Researcher: The target is a Ruminococcus protein containing the C-terminal domain of sporulation initiation factor Spo0A, and the binder is a nanobody.

The target sequence, possibly one domain of the protein: MKKVTEAEVYKLLVRIGVSAGYTGIDYIIRAVFAINAGKVDNLGEVYDIIAKEDNIKSGAVERNIRTAINRAYEHRPRIFSELFSIDSKPTNKLFIYAVVNYFRYGKVGKA

The starting nanobody: DVQLQASGGGSVQAGGSLRLSCVASQNISDFYTMGWYRQVPGSQRERVALIFFDNIDYAGSVEGRFTISRDNAKNSIYLQMNNLKPEDSAVYYCRARSRTSYWGQGTQVTVSS

This is the structural model for those sequences.
């Protein structure tokens, strides 16, 4: 993922129906960039990093991400299949890595 | 090397108003989030009001009483605080985020009965 911006990730998240509340979207954006940077490849560590920065519990980070993803999937399951080949309600891990891979492997710059 | 300077705190009677300012050392368009947090001694910082992309988010306890705004020309955000209550007493911090978070030094708000 070269030069992808937070705004581009945000636009994708809104397109797929992840639009509920600041907290879930913010945490997903931060997780995508943390995983893409390659310094962590474990969502538990990502949750800990976000939690420490925001002075909250890691469980709250995980729950906010999971809630945002679940609501988006229930609302627009077809776009998950079309964009990510996800055919059932995803785990946080499956979804975050799908977004990272979306920007790494050829969806960036699609009109 | 981003610097945020918060100001406008002070003492006020319940029902009064204060306006907080936060000036950034660079263009505030560089941040996808800017806003205000507050902290009472012995507690964690809590979100008060944020501008995030094209959205504004308020904590429920301040909605309708507080208004966040921005002035890109002055690299500043503001928090207008009306109908202040004793429970609003705290140190208020501004925050800006891009790839990482930057915090101001805080400004004390004290609301007396």

What does the site look like?

Modeller: It is mostly helical. The target offers aromatic and aliphatic side chains, including Tyr10, Tyr22, Ile25, Ile29 and Phe33, alongside acidic Glu6, Asp26, Glu53 and Asp54 and basic Arg30. Numbering runs sequentially along each chain, without an antibody scheme. All structures and outcomes here are computed predictions, not measurements.

Researcher: What happens when binder Arg95, in CDR3, changes to Asp?

Modeller: The predicted loss is large. Arg95 forms a salt bridge with target Asp54, despite lying near target Arg30, while the variant cannot be placed reliably. Reversing the charge probably turns attraction to Asp54 into repulsion.

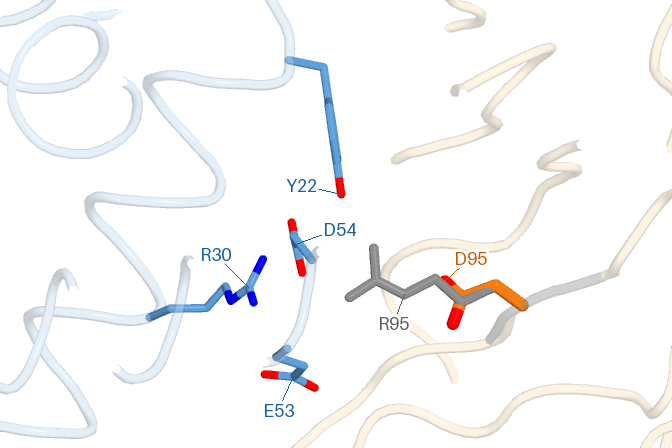
Arg95 to Asp, laid onto the parent's pose, with the old side chain gray, the new one orange, and target Tyr22, Arg30, Glu53 and Asp54 blue. The close-ups each come from a single predicted structure, whose polar contacts are dashed; the text goes by what most predictions agree on, which may be fewer bonds.

Researcher: And Ser101 to Gly, also in CDR3?

Modeller: That ranks better and becomes the parent sequence. Serine rests against target Glu53 and hydrogen-bonds to it through its own backbone, whereas glycine hardly reaches it. However, binder Arg95 gains a salt bridge to Glu53, and binder Trp103 bonds to that glutamate's backbone. Removing the side chain may let these neighbours settle closer.

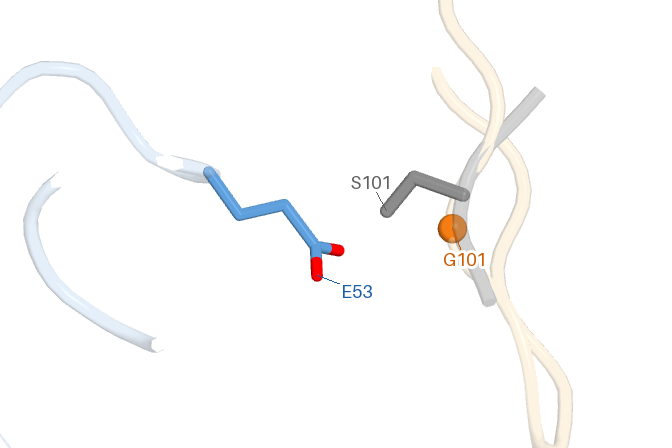
Ser101 to Gly beside target Glu53.

Researcher: What about Arg97 to Tyr in the same loop?

Modeller: It ranks far worse. Arg97 lies against target Arg30 and pairs with target Glu53. With tyrosine, no dependable binding arrangement emerges, suggesting that the salt bridge outweighs the cost of a neighbouring positive charge.

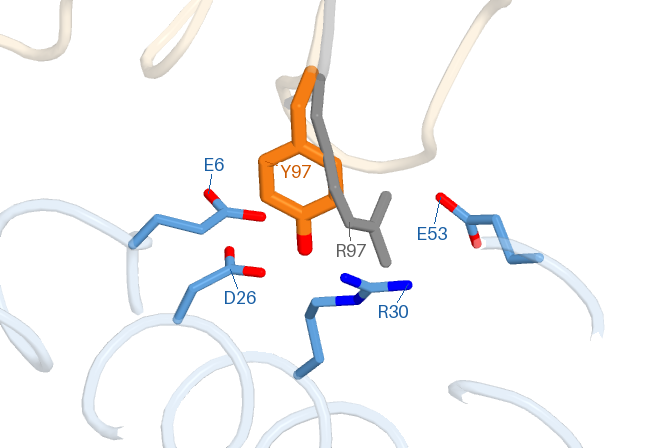
Arg97 to Tyr, laid onto the parent's pose, with target Glu6, Asp26, Arg30 and Glu53.

Researcher: How does Asp57 to Asn, in CDR2, fare?

Modeller: The modelled interaction gets stronger, so this change is carried forward. Aspartate sits against target Tyr22, while asparagine only grazes target Gly21. Binder Leu50 and Phe52 also lose Tyr22, and binder Arg99 loses a hydrogen bond to target Val4. These contacts don't explain the gain, though shedding negative charge may suit an acidic site.

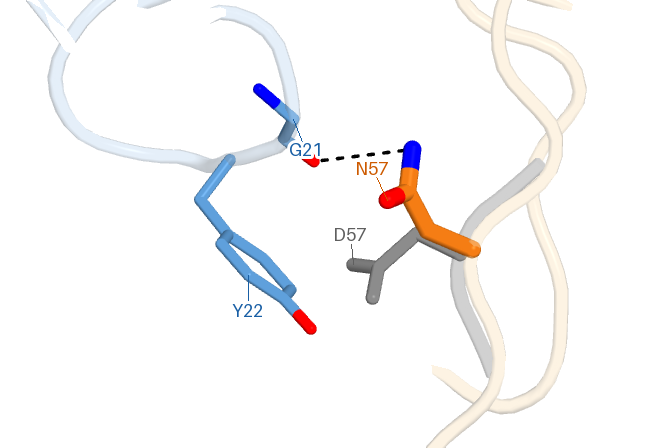
Asp57 to Asn near target Gly21 and Tyr22.

Researcher: What does Arg99 to Trp do in CDR3?

Modeller: The predicted effect is negative. Tryptophan keeps the backbone hydrogen bond to target Glu6 and spreads over target Arg30, Phe33, Ala34 and Ala37, but gives up arginine's salt bridge to Glu6. Binder Arg95 and Arg97 also lose their bridges to target Glu53. Extra packing and a new bridge from Arg97 to target Asp26 apparently cannot compensate.

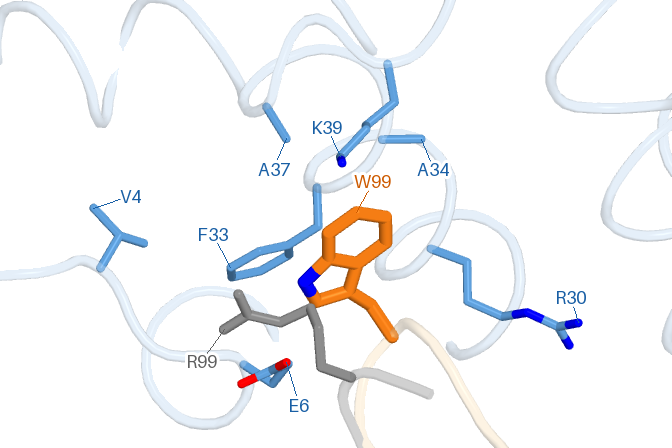
Arg99 to Trp among target residues including Glu6, Arg30, Phe33, Ala34 and Ala37.

Researcher: And Thr33 to Leu in CDR1?

Modeller: It brings a predicted gain and joins the parent sequence. Both side chains merely brush target Asp26. The difference appears at target Tyr22, which gains a hydrogen bond from binder Arg47 and regains contact with binder Leu50 and Phe52. Leucine may help indirectly by positioning those neighbours.

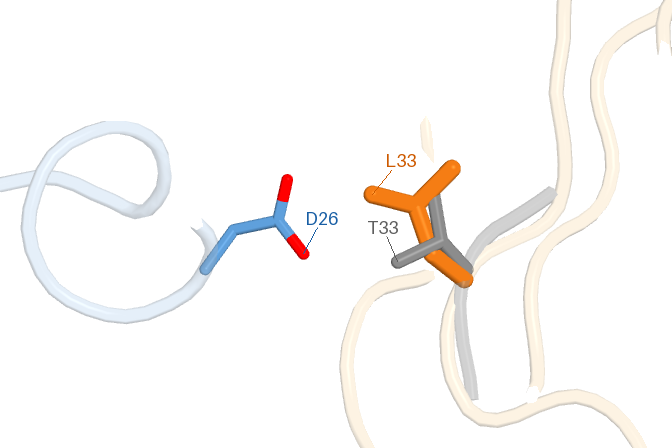
Thr33 to Leu beside target Asp26.

Researcher: What about its neighbour, Met34 to Leu?

Modeller: The ranking is essentially unchanged, and methionine stays. Neither residue holds a contact with the target, probably because this position faces the nanobody's core. Binder Gln44 picks up target Ile56 without evident benefit.

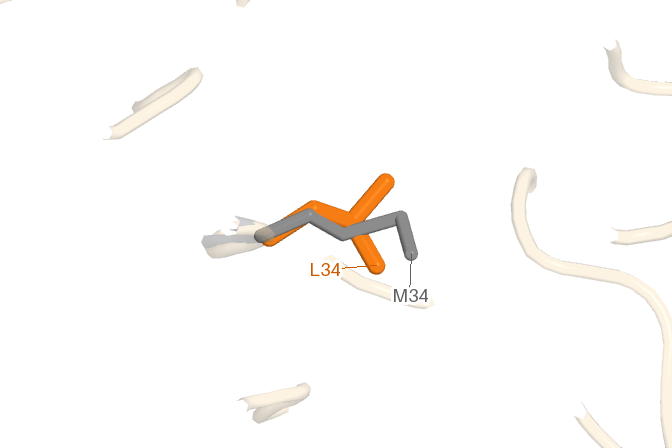
Met34 to Leu, with no target residue close enough to draw.

Researcher: How about Tyr32 to Phe, also in CDR1?

Modeller: The modelled interaction gets much weaker. The ring still leans on target Glu6, but without the hydroxyl its hydrogen bond to target Asp26 disappears. Other contacts rearrange, with binder Arg97 switching from target Glu53 to Asp26. The hydroxyl seems to anchor this part of the interface.

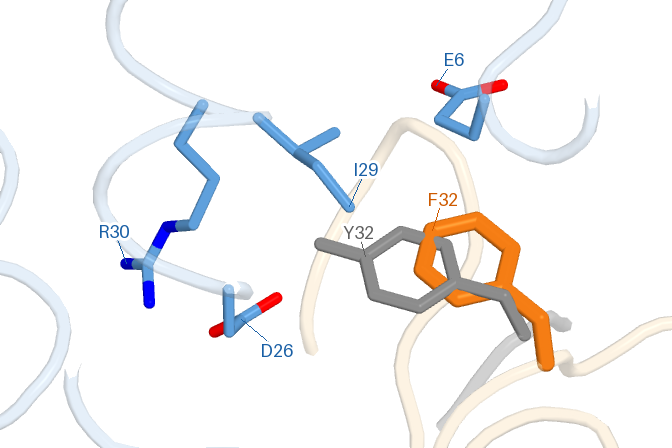
Tyr32 to Phe with target Glu6, Asp26, Ile29 and Arg30.

Researcher: What follows from changing the binder's Ile56 to Leu in CDR2?

Modeller: The predicted effect is neutral, so the parent sequence stands. Neither side chain engages the target consistently, and exchanging such similar residues probably disturbs little.

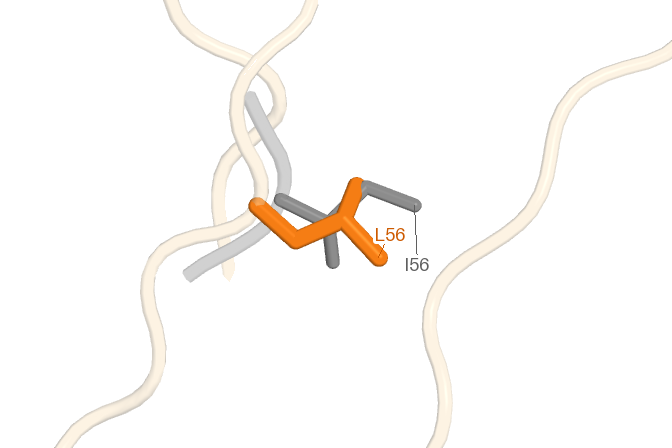
Binder Ile56 to Leu, with no target residue near enough to show.

Researcher: And Phe53 to Leu in that loop?

Modeller: This variant ranks far worse. Phenylalanine spans target Glu6, Ala7, Tyr10 and Ile29, while leucine reaches only Ala7 and Tyr10. A few contacts form elsewhere, but binder Arg47, Leu50 and Phe52 all lose interactions with target Tyr22. The broad ring appears necessary to fill this surface.

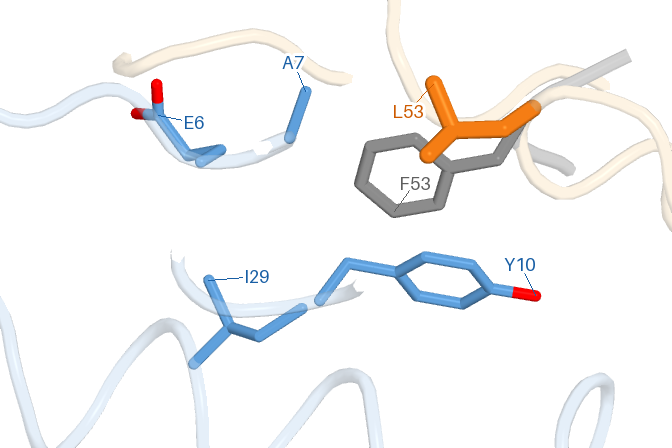
Phe53 to Leu against target Glu6, Ala7, Tyr10 and Ile29.

Researcher: What about the adjacent Phe52 to Trp?

Modeller: There is a large predicted loss. Tryptophan covers the same target residues, Tyr10, Tyr22, Ile25 and Asp26, and adds a hydrogen bond to the backbone of target Ala20, while binder Arg47 loses its bond to Tyr22. That exchange hardly explains the size of the loss; the bulkier ring may strain the fit.

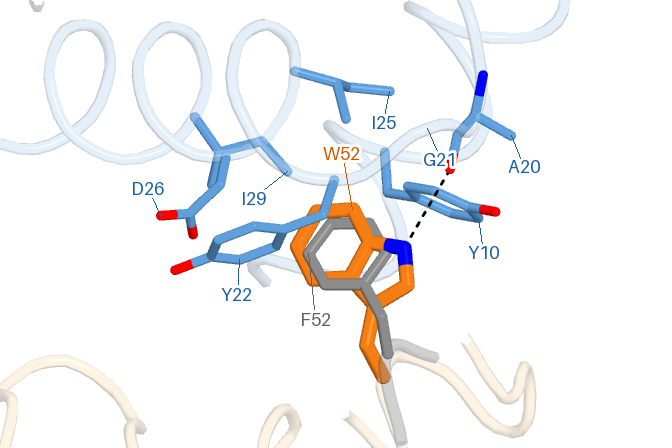
Phe52 to Trp among target residues including Tyr10, Ala20, Tyr22, Ile25 and Asp26.

Researcher: Back in CDR3, how does Arg95 to His do?

Modeller: The predicted effect is strongly negative. Arginine now bridges both target Glu53 and Asp54, whereas histidine makes no lasting contact. It is probably too short, and too rarely charged, to serve that acidic pair.

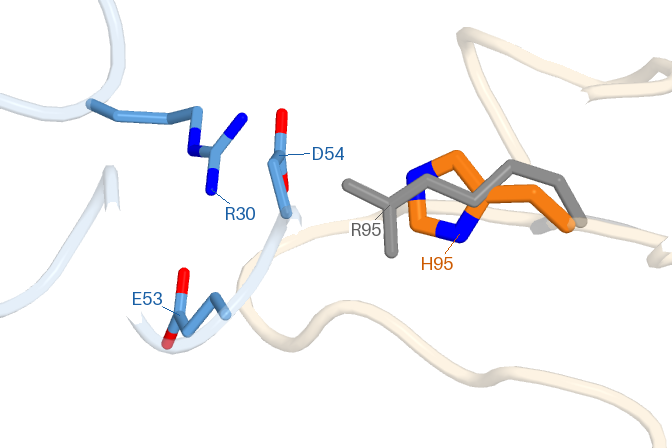
Arg95 to His near target Arg30, Glu53 and Asp54.

Researcher: And the binder's Leu33 to Phe in CDR1?

Modeller: It ranks worse. Leucine only skims target Asp26, while phenylalanine presses against both Asp26 and target Tyr22. Added contact does not account for a loss, but the ring may crowd the site or shield the aspartate from water.

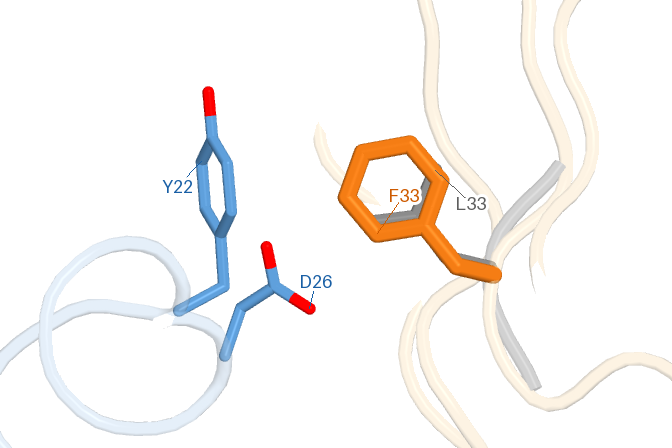
Leu33 to Phe beside target Tyr22 and Asp26.

Researcher: What does Arg95 to Asn give?

Modeller: A much weaker modelled interaction. Both salt bridges to target Glu53 and Asp54 vanish, and asparagine finds no stable partner. Contacts with target Tyr22 also thin out. Together with aspartate and histidine, this suggests that the position needs reach and positive charge, beyond polarity alone.

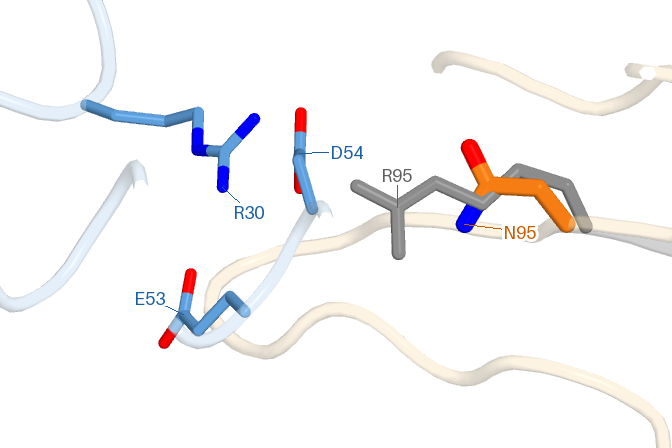
Arg95 to Asn near target Arg30, Glu53 and Asp54.

Researcher: How about Ser98 to Tyr in CDR3?

Modeller: The predicted loss is large. Either residue scarcely meets target Glu6, so direct contacts say little. Binder Arg99 loses its backbone hydrogen bond to Glu6, and binder Arg47 its bond to target Tyr22, hinting that the large ring displaces the loop.

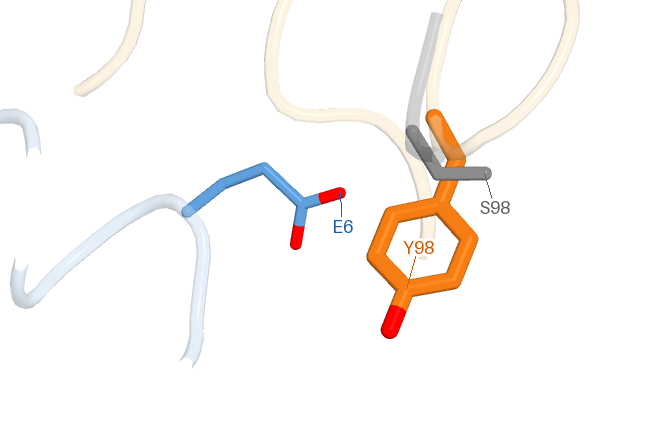
Ser98 to Tyr beside target Glu6.

Researcher: And Arg97 to Trp?

Modeller: It ranks far worse. Arginine's pairing with target Glu53 is no longer possible, and the variant has no trustworthy placement. As with tyrosine, an aromatic ring seems unable to replace the flexible, charged side chain.

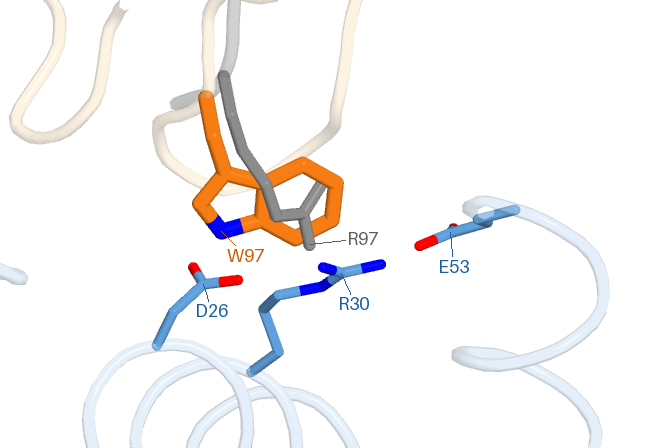
Arg97 to Trp, laid onto the parent's pose, with target Asp26, Arg30 and Glu53.

Researcher: Which design comes out best overall?

Modeller: The one combining Ser101 to Gly, Asp57 to Asn and Thr33 to Leu. It ranks far better than the start, with a confidently predicted interface.

Its sequence: DVQLQASGGGSVQAGGSLRLSCVASQNISDFYLMGWYRQVPGSQRERVALIFFDNINYAGSVEGRFTISRDNAKNSIYLQMNNLKPEDSAVYYCRARSRTGYWGQGTQVTVSS

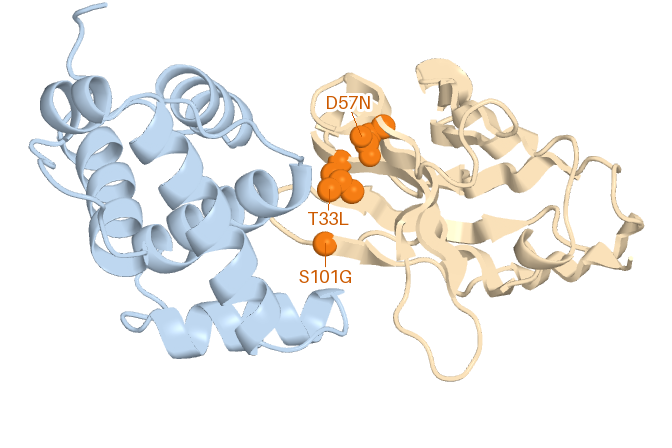
The final complex, with the target pale blue, the binder pale orange and side chains that differ from the start as orange spheres.

Researcher: So what does this target want from a binder?

Modeller: The predictions favor long, positive side chains facing its acids: binder Arg95 at target Glu53 and Asp54, Arg97 at target Glu53, and Arg99 at target Glu6. They favor phenylalanines at binder positions 52 and 53 over the hydrophobic surface around target Tyr10, and binder Tyr32 with its hydroxyl on target Asp26. Binder Arg47 and Leu50 hold target Tyr22, and binder Trp103 bonds to target Glu53's backbone, though no variant changes those three.

The predicted gains come from binder residues that hardly touch the target: a tiny glycine at 101, a neutral asparagine at 57 and a medium-sized leucine at 33. The predictions argue against replacing the CDR3 arginines, removing the hydroxyl at 32, enlarging 52, shrinking 53, or putting aromatic rings at 33 or 98, even where such a change adds contacts.